# Designing a nanobody against an MmcQ/YjbR family DNA-binding protein

The target is an MmcQ/YjbR family DNA-binding protein from the Terrabacteria group.

Target sequence: MSPSDRPSSPAVWARLRAICEALPGTTHKISHGELAWSVGEGRKARQFATTWDHHHDDRNGVLFAAPPGAQEQLVAGTPDHYFRPPYYGVRGWVGMYLDVADVDWDVVELHLGDAHQHTRG

Starting nanobody, numbered sequentially like the target: QVQLQESGGGLVQPGGSLRLSCAASGFDLSKALMRWYRQAPGEEREFVAFIFSIGGRINYADSVKGRFTISRDNGKNTLYLQMNSLKPEDTAVYFCVAYTIYGRRSWGQGTQVTVSS

Folding the sequences together gives this model.
């Protein structure tokens, strides 16, 4: 069992769950050791966020769907906090580090709310 | 681009009321994190209130809870701060601030509120 299959900061993951699961119609599952959130159920579920727990690096964060242009601007403007994730990144998703000092949880909630709304259509 | 313009400041007696407005352009206010800050002479900017884009959750600094109300009118792309029971300690320049999903943070130029007897 790799470290990426376990929460590295229970408080951080609990706070992410609270934000995502308060959004209407959200479901969740474990996928490849990461917690993933989707709008809808079953085969029609559309993923909007997933945890980033020690994937290919020692960093912790969250990945989320984003509209065109957001990935480029966030990563270029604030590379210490945002990154382009592998695979998800080709679809315009953004990674946000949560292992930094003074995480602005209002900003995290902004991104997750937008990802949910964007994915819902 | 992103622009914020505050208005509604002025001189008011203790116990009085003012309503501040922040007109936004260049982005959809309903999809941004909107906050009010204030700055008294010789002091650092301090948080006053914010409103989330989704779900409408609101939070206030302890010093203004029960006296100030943040709200928005998405049709007018405008943020408001209703300030009641004003005290001399509320004297400051008030700024609205937007943070968008693109990472931009924009400040308005501020509006002066003066509470004096």
């Amino acid at each position: 069992m790799s470290p990426s299959d376990r929460p590295s900061s229970p408080a951080v993951w609990a706070r992410l769950r609270a934000i995502c699961e308060a959004l209407p119609g959200t479901t969740h599952k474990i996928s490849h050791g990461e917690l993933a959130w989707s709008v809808g159920e079953g085969r029609k579920a559309r993923q909007f966020a997933t945890t980033w727990d020690h994937h290919h690096d020692d960093r912790n964060g969250v990945l989320f769907a984003a509209p065109p242009g957001a990935q480029e601007q966030l990563v270029a403007g604030t590379p210490d906090h945002y990154f382009r994730p592998p695979y998800y990144g080709v679809r315009g998703w953004v990674g946000m580090y949560l292992d930094v000092a003074d995480v602005d949880w209002d900003v995290v909630e902004l991104h997750l709310g937008d990802a949910h709304q964007h994915t819902r259509g | 681009q992103v622009q914020l313009q505050e208005s509604g400041g002025g001189l008011v007696q203790p116990g009085g009321s003012l309503r501040l407005s922040c007109a936004a352009s260049g982005f959809d206010l309903s999809k941004a994190l909107m906050r009010w800050y204030r700055q008294a002479p010789g002091e650092e900017r301090e948080f006053v209130a914010f409103i989330f884009s989704i779900g409408g959750r609101i939070n206030y600094a302890d010093s203004v809870k029960g006296r100030f109300t943040i709200s928005r009118d998405n049709g007018k792309n405008t943020l408001y701060l209703q300030m009641n029971s004003l005290k001399p300690e509320d004297t400051a320049v008030y700024f609205c601030v937007a943070y968008t999903i693109y990472g931009r943070r924009s400040w308005g130029q501020g509006t002066q509120v003066t509470v004096s007897s």

All structures and outcomes here come from computation, not from measurements at the bench.

## 1. Tyr99 to Pro

Does the nanobody attach better after replacing Tyr99 with Pro in CDR3?

Result: No, it is predicted to attach far less well. Tyr99 hydrogen-bonds to target Tyr82 and rests against Val107 and Leu110, whereas the variant has no reliable placement on the target. Proline lacks the aromatic ring and hydroxyl and may also distort the loop. The starting design remains the current lead.

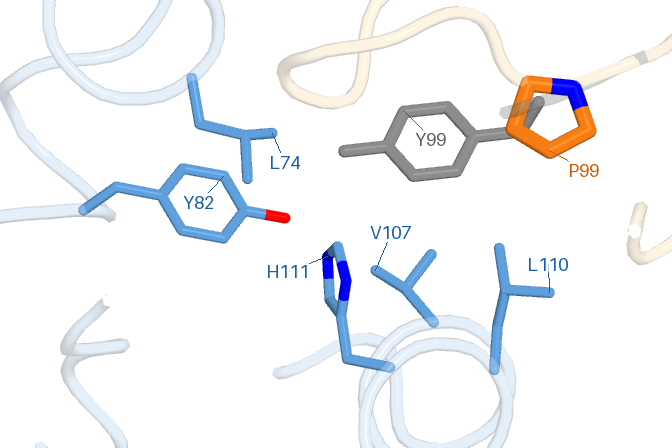
Tyr99 to Pro overlaid on the starting pose, with the old side chain gray, the new one orange, and target residues including Tyr82, Val107 and Leu110 blue. Each close-up shows one of several predicted models, with close polar atoms joined by dashes; the description keeps to bonds found in a majority of the models.

## 2. Leu33 to Met

If we change Leu33 to Met in CDR1, do we lose affinity?

Result: Yes, predicted affinity falls sharply. Leu33 lies against target Asp106, but with methionine the pose becomes uncertain. Both side chains are hydrophobic, so the longer, unbranched shape may be the difficulty.

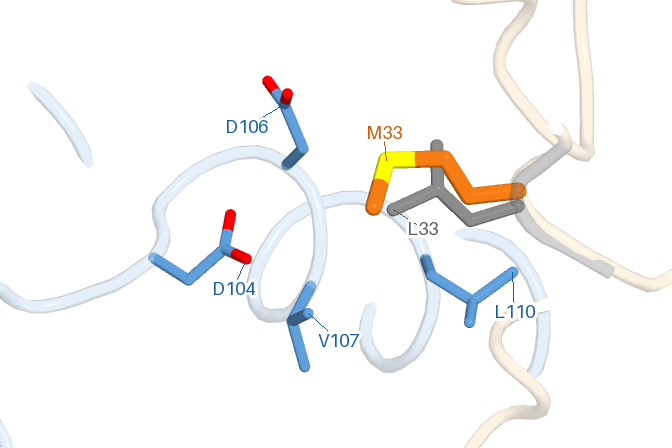
Leu33 to Met overlaid on the lead's pose, near target Asp106, Val107 and Leu110.

## 3. Arg104 to Thr

Does Arg104 to Thr, in CDR3, leave binding better or worse?

Result: Neither; predicted binding looks about equal. The nanobody's Arg104 only grazes target Gln73, and threonine makes no lasting contact. Nanobody Tyr99 also loses touch with target Leu110, at no evident cost. Position 104 seems peripheral, and the current lead keeps its arginine.

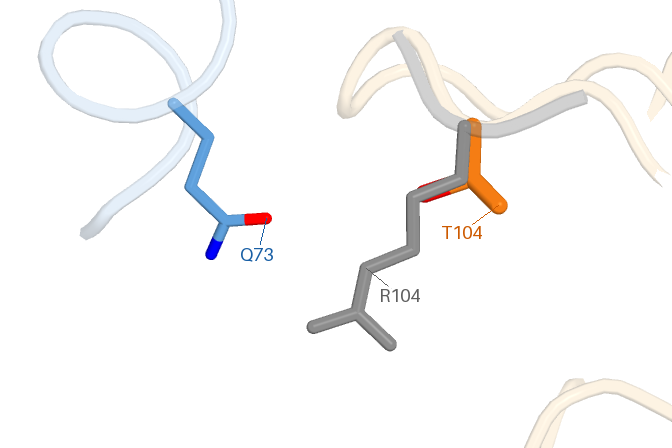
Arg104 to Thr beside target Gln73.

## 4. Arg57 to His

Is binding better after Arg57 to His in CDR2, or not?

Result: It is not; modelled binding is far worse. Arg57 forms a salt bridge with target Glu109, and the histidine variant cannot be placed with confidence. Shorter and mostly uncharged at neutral pH, histidine is probably a poor partner for this acidic patch.

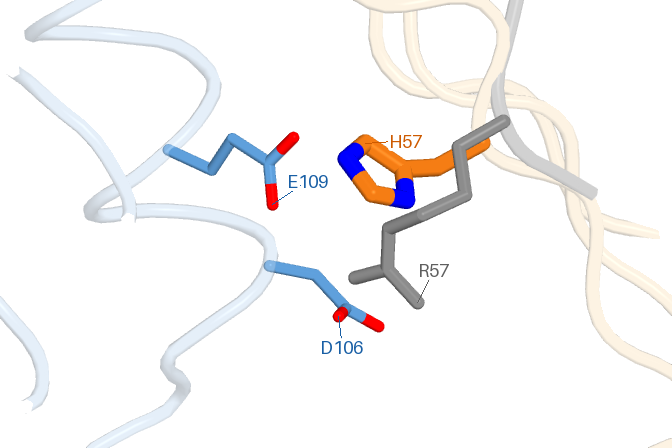
Arg57 to His overlaid on the lead's pose, near target Asp106 and Glu109.

## 5. Lys31 to Arg

After Lys31 to Arg in CDR1, does the nanobody attach better than before?

Result: Yes, it is predicted to attach better. Lys31 merely brushes target Leu110, while arginine forms a salt bridge with target Asp114. The charge is unchanged, so arginine's longer reach and broad guanidinium group likely make the difference. Although nanobody Tyr99 loses its contact with target Leu110, this variant becomes the current lead.

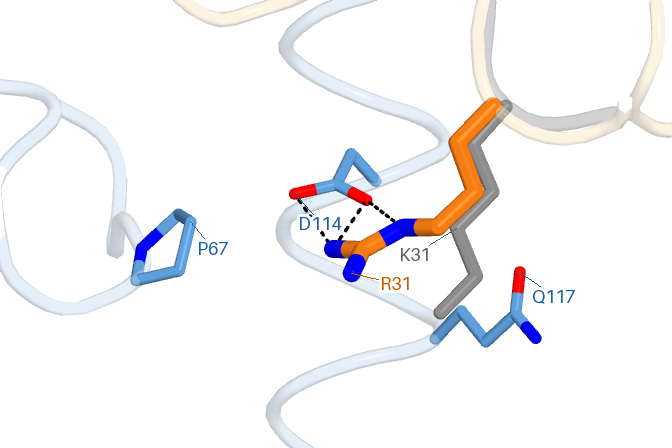
Lys31 to Arg with target Pro67, Asp114 and Gln117.

## 6. Arg35 to Trp

Do we lose affinity by replacing Arg35 with Trp in CDR1?

Result: Yes, computed affinity drops steeply. Arg35 pairs with the negative charges of target Asp104 and Asp106. Tryptophan offers a bulky, neutral ring instead, which probably explains why no dependable pose emerges.

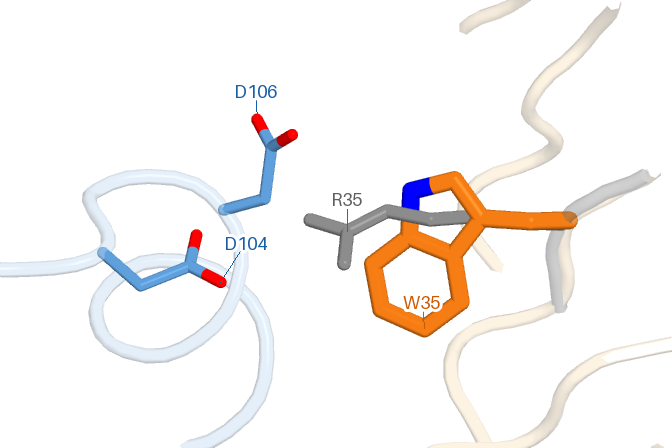
Arg35 to Trp overlaid on the lead's pose, near target Asp104 and Asp106.

## 7. Ile101 to Tyr

Is binding better or worse with Ile101 changed to Tyr in CDR3?

Result: Far worse, by prediction. Ile101 nestles against target Pro67, Leu110 and Asp114, while the tyrosine variant has no convincing position on the target. A space that suits a compact aliphatic side chain may be too tight for a phenol ring.

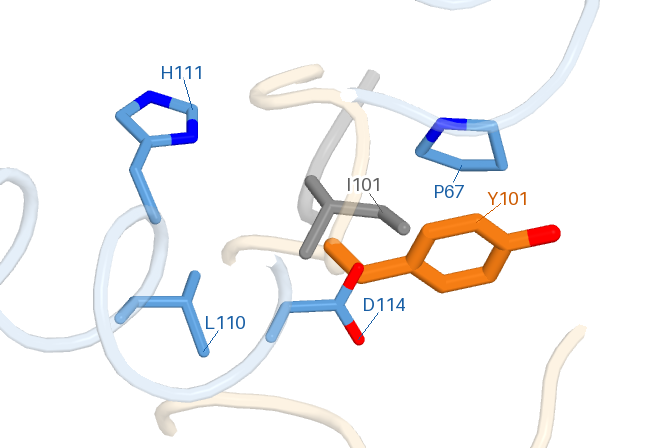
Ile101 to Tyr among target Pro67, Leu110, His111 and Asp114.

## 8. Leu33 to Asn

Does Leu33 to Asn in CDR1 improve binding, or not?

Result: It does not; predicted binding is much worse. Leucine's contact with target Asp106 gives way to an uncertain pose. Asparagine is close to leucine in size but polar, and may be ill suited beside the target's hydrophobic Val107 and Leu110.

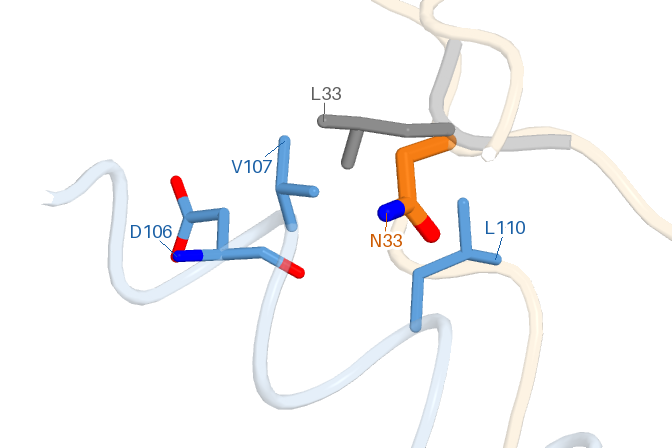
Leu33 to Asn overlaid on the lead's pose, near target Asp106, Val107 and Leu110.

## 9. Tyr102 to Arg

Does the nanobody attach better once Tyr102 in CDR3 becomes Arg?

Result: No, it is expected to attach less well. Tyr102 lies across target Pro67, Gly69, Ala70 and Gln73, where a loop meets a helix. Arginine keeps Ala70 and Gln73 and hydrogen-bonds to the backbone of Pro68, but gives up Pro67 and Gly69. The new bond apparently cannot make up for the ring's broad coverage.

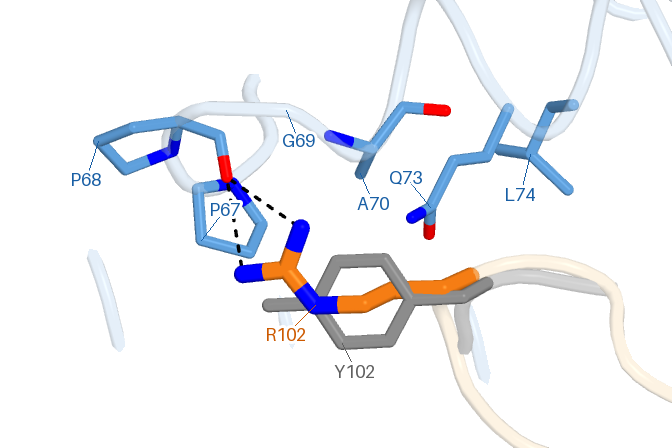
Tyr102 to Arg with target Pro67, Pro68, Gly69, Ala70 and Gln73.

## 10. Leu33 to His

If we put His in place of Leu33 in CDR1, do we lose affinity?

Result: Yes, the predicted loss is large. Where leucine sits against target Asp106, histidine leaves the complex without a trustworthy pose. Together with methionine and asparagine, this suggests a site sensitive to both shape and polarity.

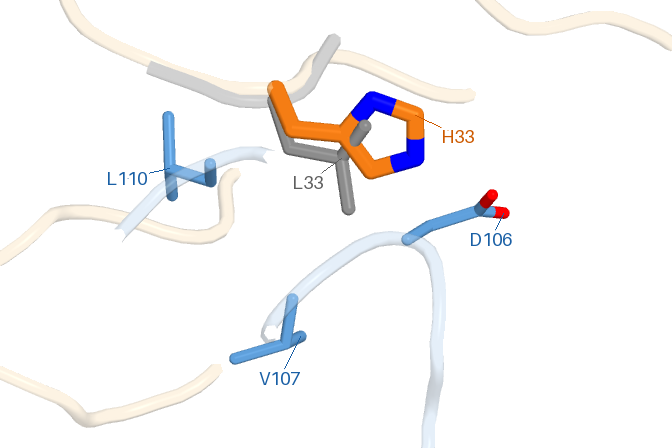
Leu33 to His near target Asp106, Val107 and Leu110.

## 11. Tyr102 to Val

Does Tyr102 to Val in CDR3 leave binding better or worse?

Result: Worse, in the prediction. Valine still touches target Ala70 and Gln73 but misses Pro67 and Gly69, which tyrosine covers. Hydrophobic character alone seems insufficient without the ring's reach.

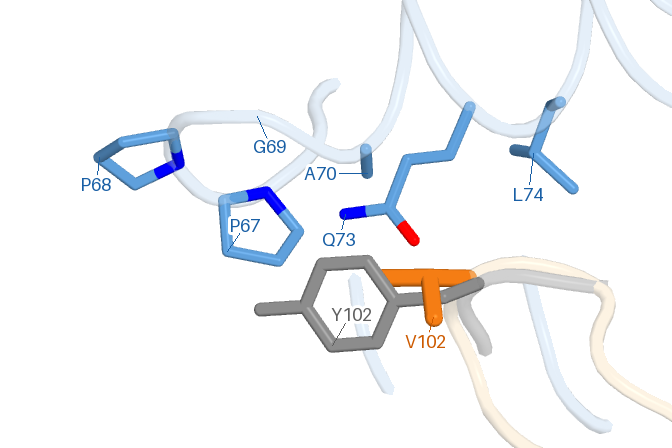
Tyr102 to Val with target Pro67, Gly69, Ala70 and Gln73.

## 12. Tyr102 to Asn

Is binding better after Tyr102 to Asn in CDR3, or not?

Result: It is not; computed binding is worse. Asparagine contacts target Ala70 and Gln73 and adds a hydrogen bond to Gln73, but leaves Pro67 and Gly69 uncovered. Again, a polar bond appears to be worth less than the lost packing.

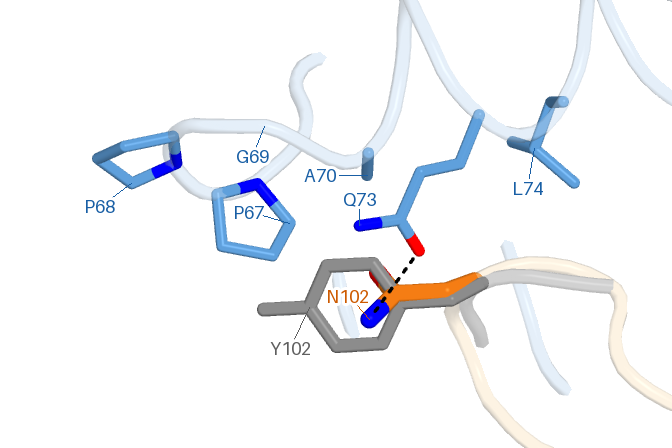
Tyr102 to Asn with target Pro67, Gly69, Ala70 and Gln73.

## 13. Phe52 to Ala

After Phe52 to Ala in CDR2, does the nanobody attach better?

Result: Yes, it is predicted to attach far better. In the current lead, Phe52 presses against target Glu109 and Leu110, whereas alanine has no persistent contact. The contacts do not explain the gain, though removing the ring might relieve crowding against the target helix. This variant, carrying Arg31 and Ala52, becomes the current lead.

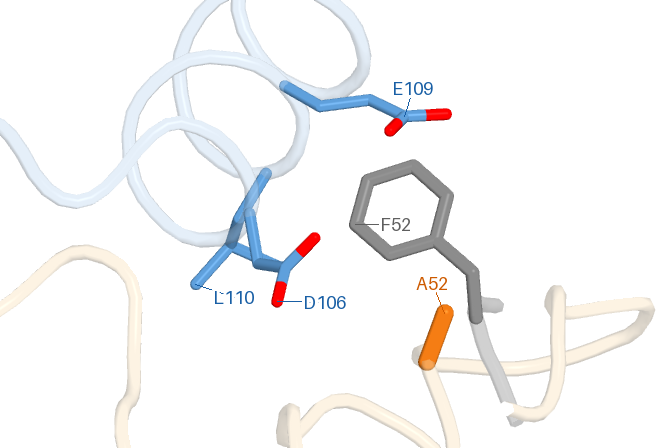
Phe52 to Ala near target Asp106, Glu109 and Leu110.

## 14. Arg35 to Lys

Do we lose affinity if Arg35 in CDR1 becomes Lys?

Result: Yes, modelled affinity falls a long way. Lysine keeps the salt bridge to target Asp104 but loses the one to Asp106. With tryptophan also faring badly, the site seems to need a positive group wide enough to span these aspartates, as arginine's is.

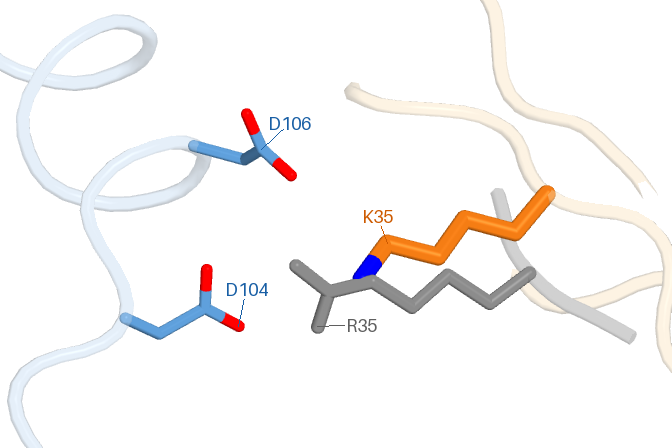
Arg35 to Lys with target Asp104 and Asp106.

## 15. Leu33 to Val

Is binding better or worse after Leu33 to Val in CDR1?

Result: Better, according to the prediction. Leucine contacts only target Asp106, yet the smaller valine also meets Val107 and Leu110. Elsewhere, nanobody Arg35 gains packing against target Asp106, nanobody Ile54 reaches target Gln117, and nanobody Tyr102 regains target Pro67.

A short, branched, nonpolar side chain may let the surfaces settle closer, which would also fit the losses with methionine, asparagine and histidine in earlier leads. Val33 joins Arg31 and Ala52 in the current lead.

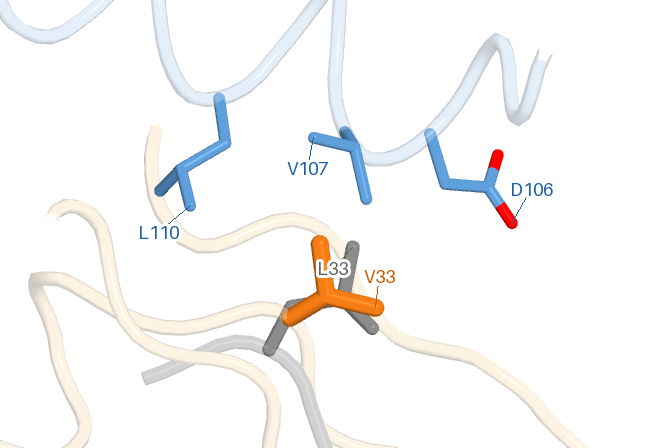
Leu33 to Val with target Asp106, Val107 and Leu110.

## 16. Ser53 to Asp

Does Ser53 to Asp in CDR2 improve binding, or not?

Result: It does not; predicted binding is worse. Ser53 only skims target Leu110, aspartate makes no stable contact, and neighboring Ile54 loses touch with target Gln117. The added negative charge may be unwelcome near this acidic helix, or may shift the CDR2 loop.

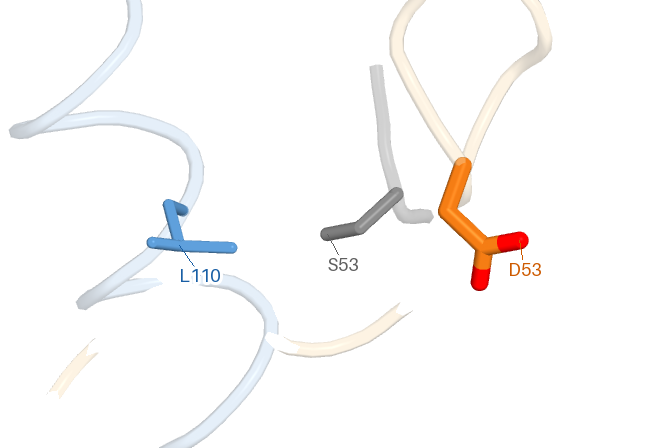
Ser53 to Asp near target Leu110.

## 17. Tyr102 to Lys

Does the nanobody attach better with Tyr102 changed to Lys in CDR3?

Result: No, it is predicted to attach far less well. Like arginine, lysine hydrogen-bonds to the backbone of target Pro68 and keeps Ala70 and Gln73, while abandoning Pro67 and Gly69. Nanobody Arg35 also loses its packing against target Asp106, and Ile54 its contact with target Gln117. Every replacement tried here uncovers Pro67 and Gly69, suggesting that the flat ring is what this surface favors.

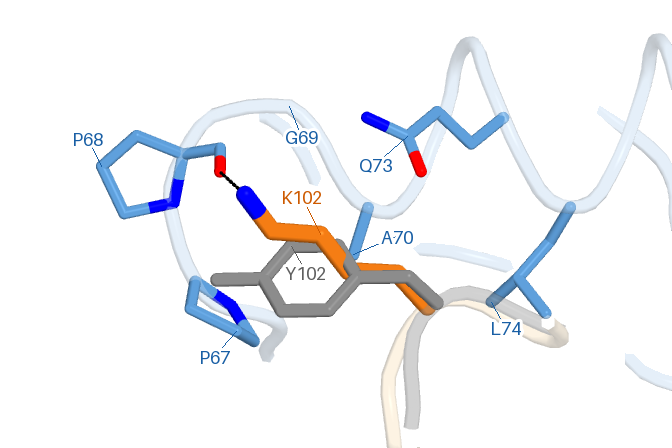
Tyr102 to Lys with target Pro67, Pro68, Gly69, Ala70 and Gln73.

## The final design

The best design overall combines Lys31 to Arg, Phe52 to Ala and Leu33 to Val. It is predicted to bind far better than the starting nanobody, with a confidently modelled interface.

Final sequence: QVQLQESGGGLVQPGGSLRLSCAASGFDLSRAVMRWYRQAPGEEREFVAFIASIGGRINYADSVKGRFTISRDNGKNTLYLQMNSLKPEDTAVYFCVAYTIYGRRSWGQGTQVTVSS

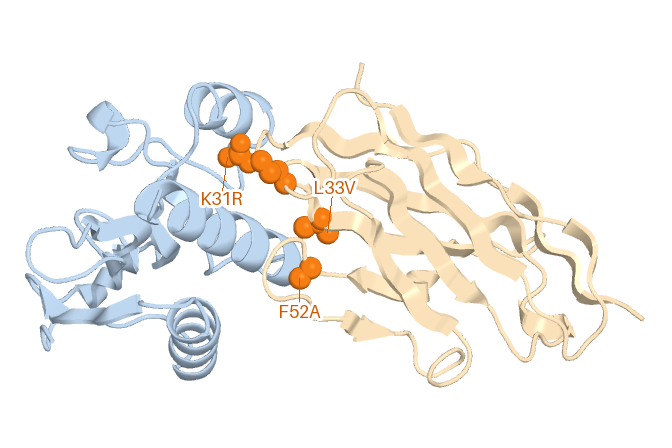
The whole final complex, with the target pale blue, the nanobody pale orange and the side chains that differ from the start shown as orange spheres.

## What this target wants from a binder

The predictions favor arginines facing the target's acidic residues. In the final design, nanobody Arg31 pairs with target Asp114, Arg35 with Asp104 and Asp106, and Arg57 with Asp106 and Glu109. Even lysine does less well at positions 31 and 35.

Along the target helix that carries most of these charges, they favor compact nonpolar side chains. Nanobody Val33 meets target Asp106, Val107 and Leu110, and Ile101 meets Pro67, Leu110 and Asp114. Position 52 does better as alanine than as phenylalanine, despite giving up contacts.

They also favor keeping the nanobody's Tyr99 against target Val107 and its Tyr102 across target Pro67, Gly69, Ala70 and Gln73. Nanobody Phe50, on target Asp106, and Ile54, on Gly113 and Gln117, complete the interface but are untested.

On the nanobody, the predictions argue against long or polar side chains at 33, tryptophan at 35, aspartate at 53, histidine at 57, proline at 99, tyrosine at 101, and trading the ring at 102 for a smaller or positively charged side chain.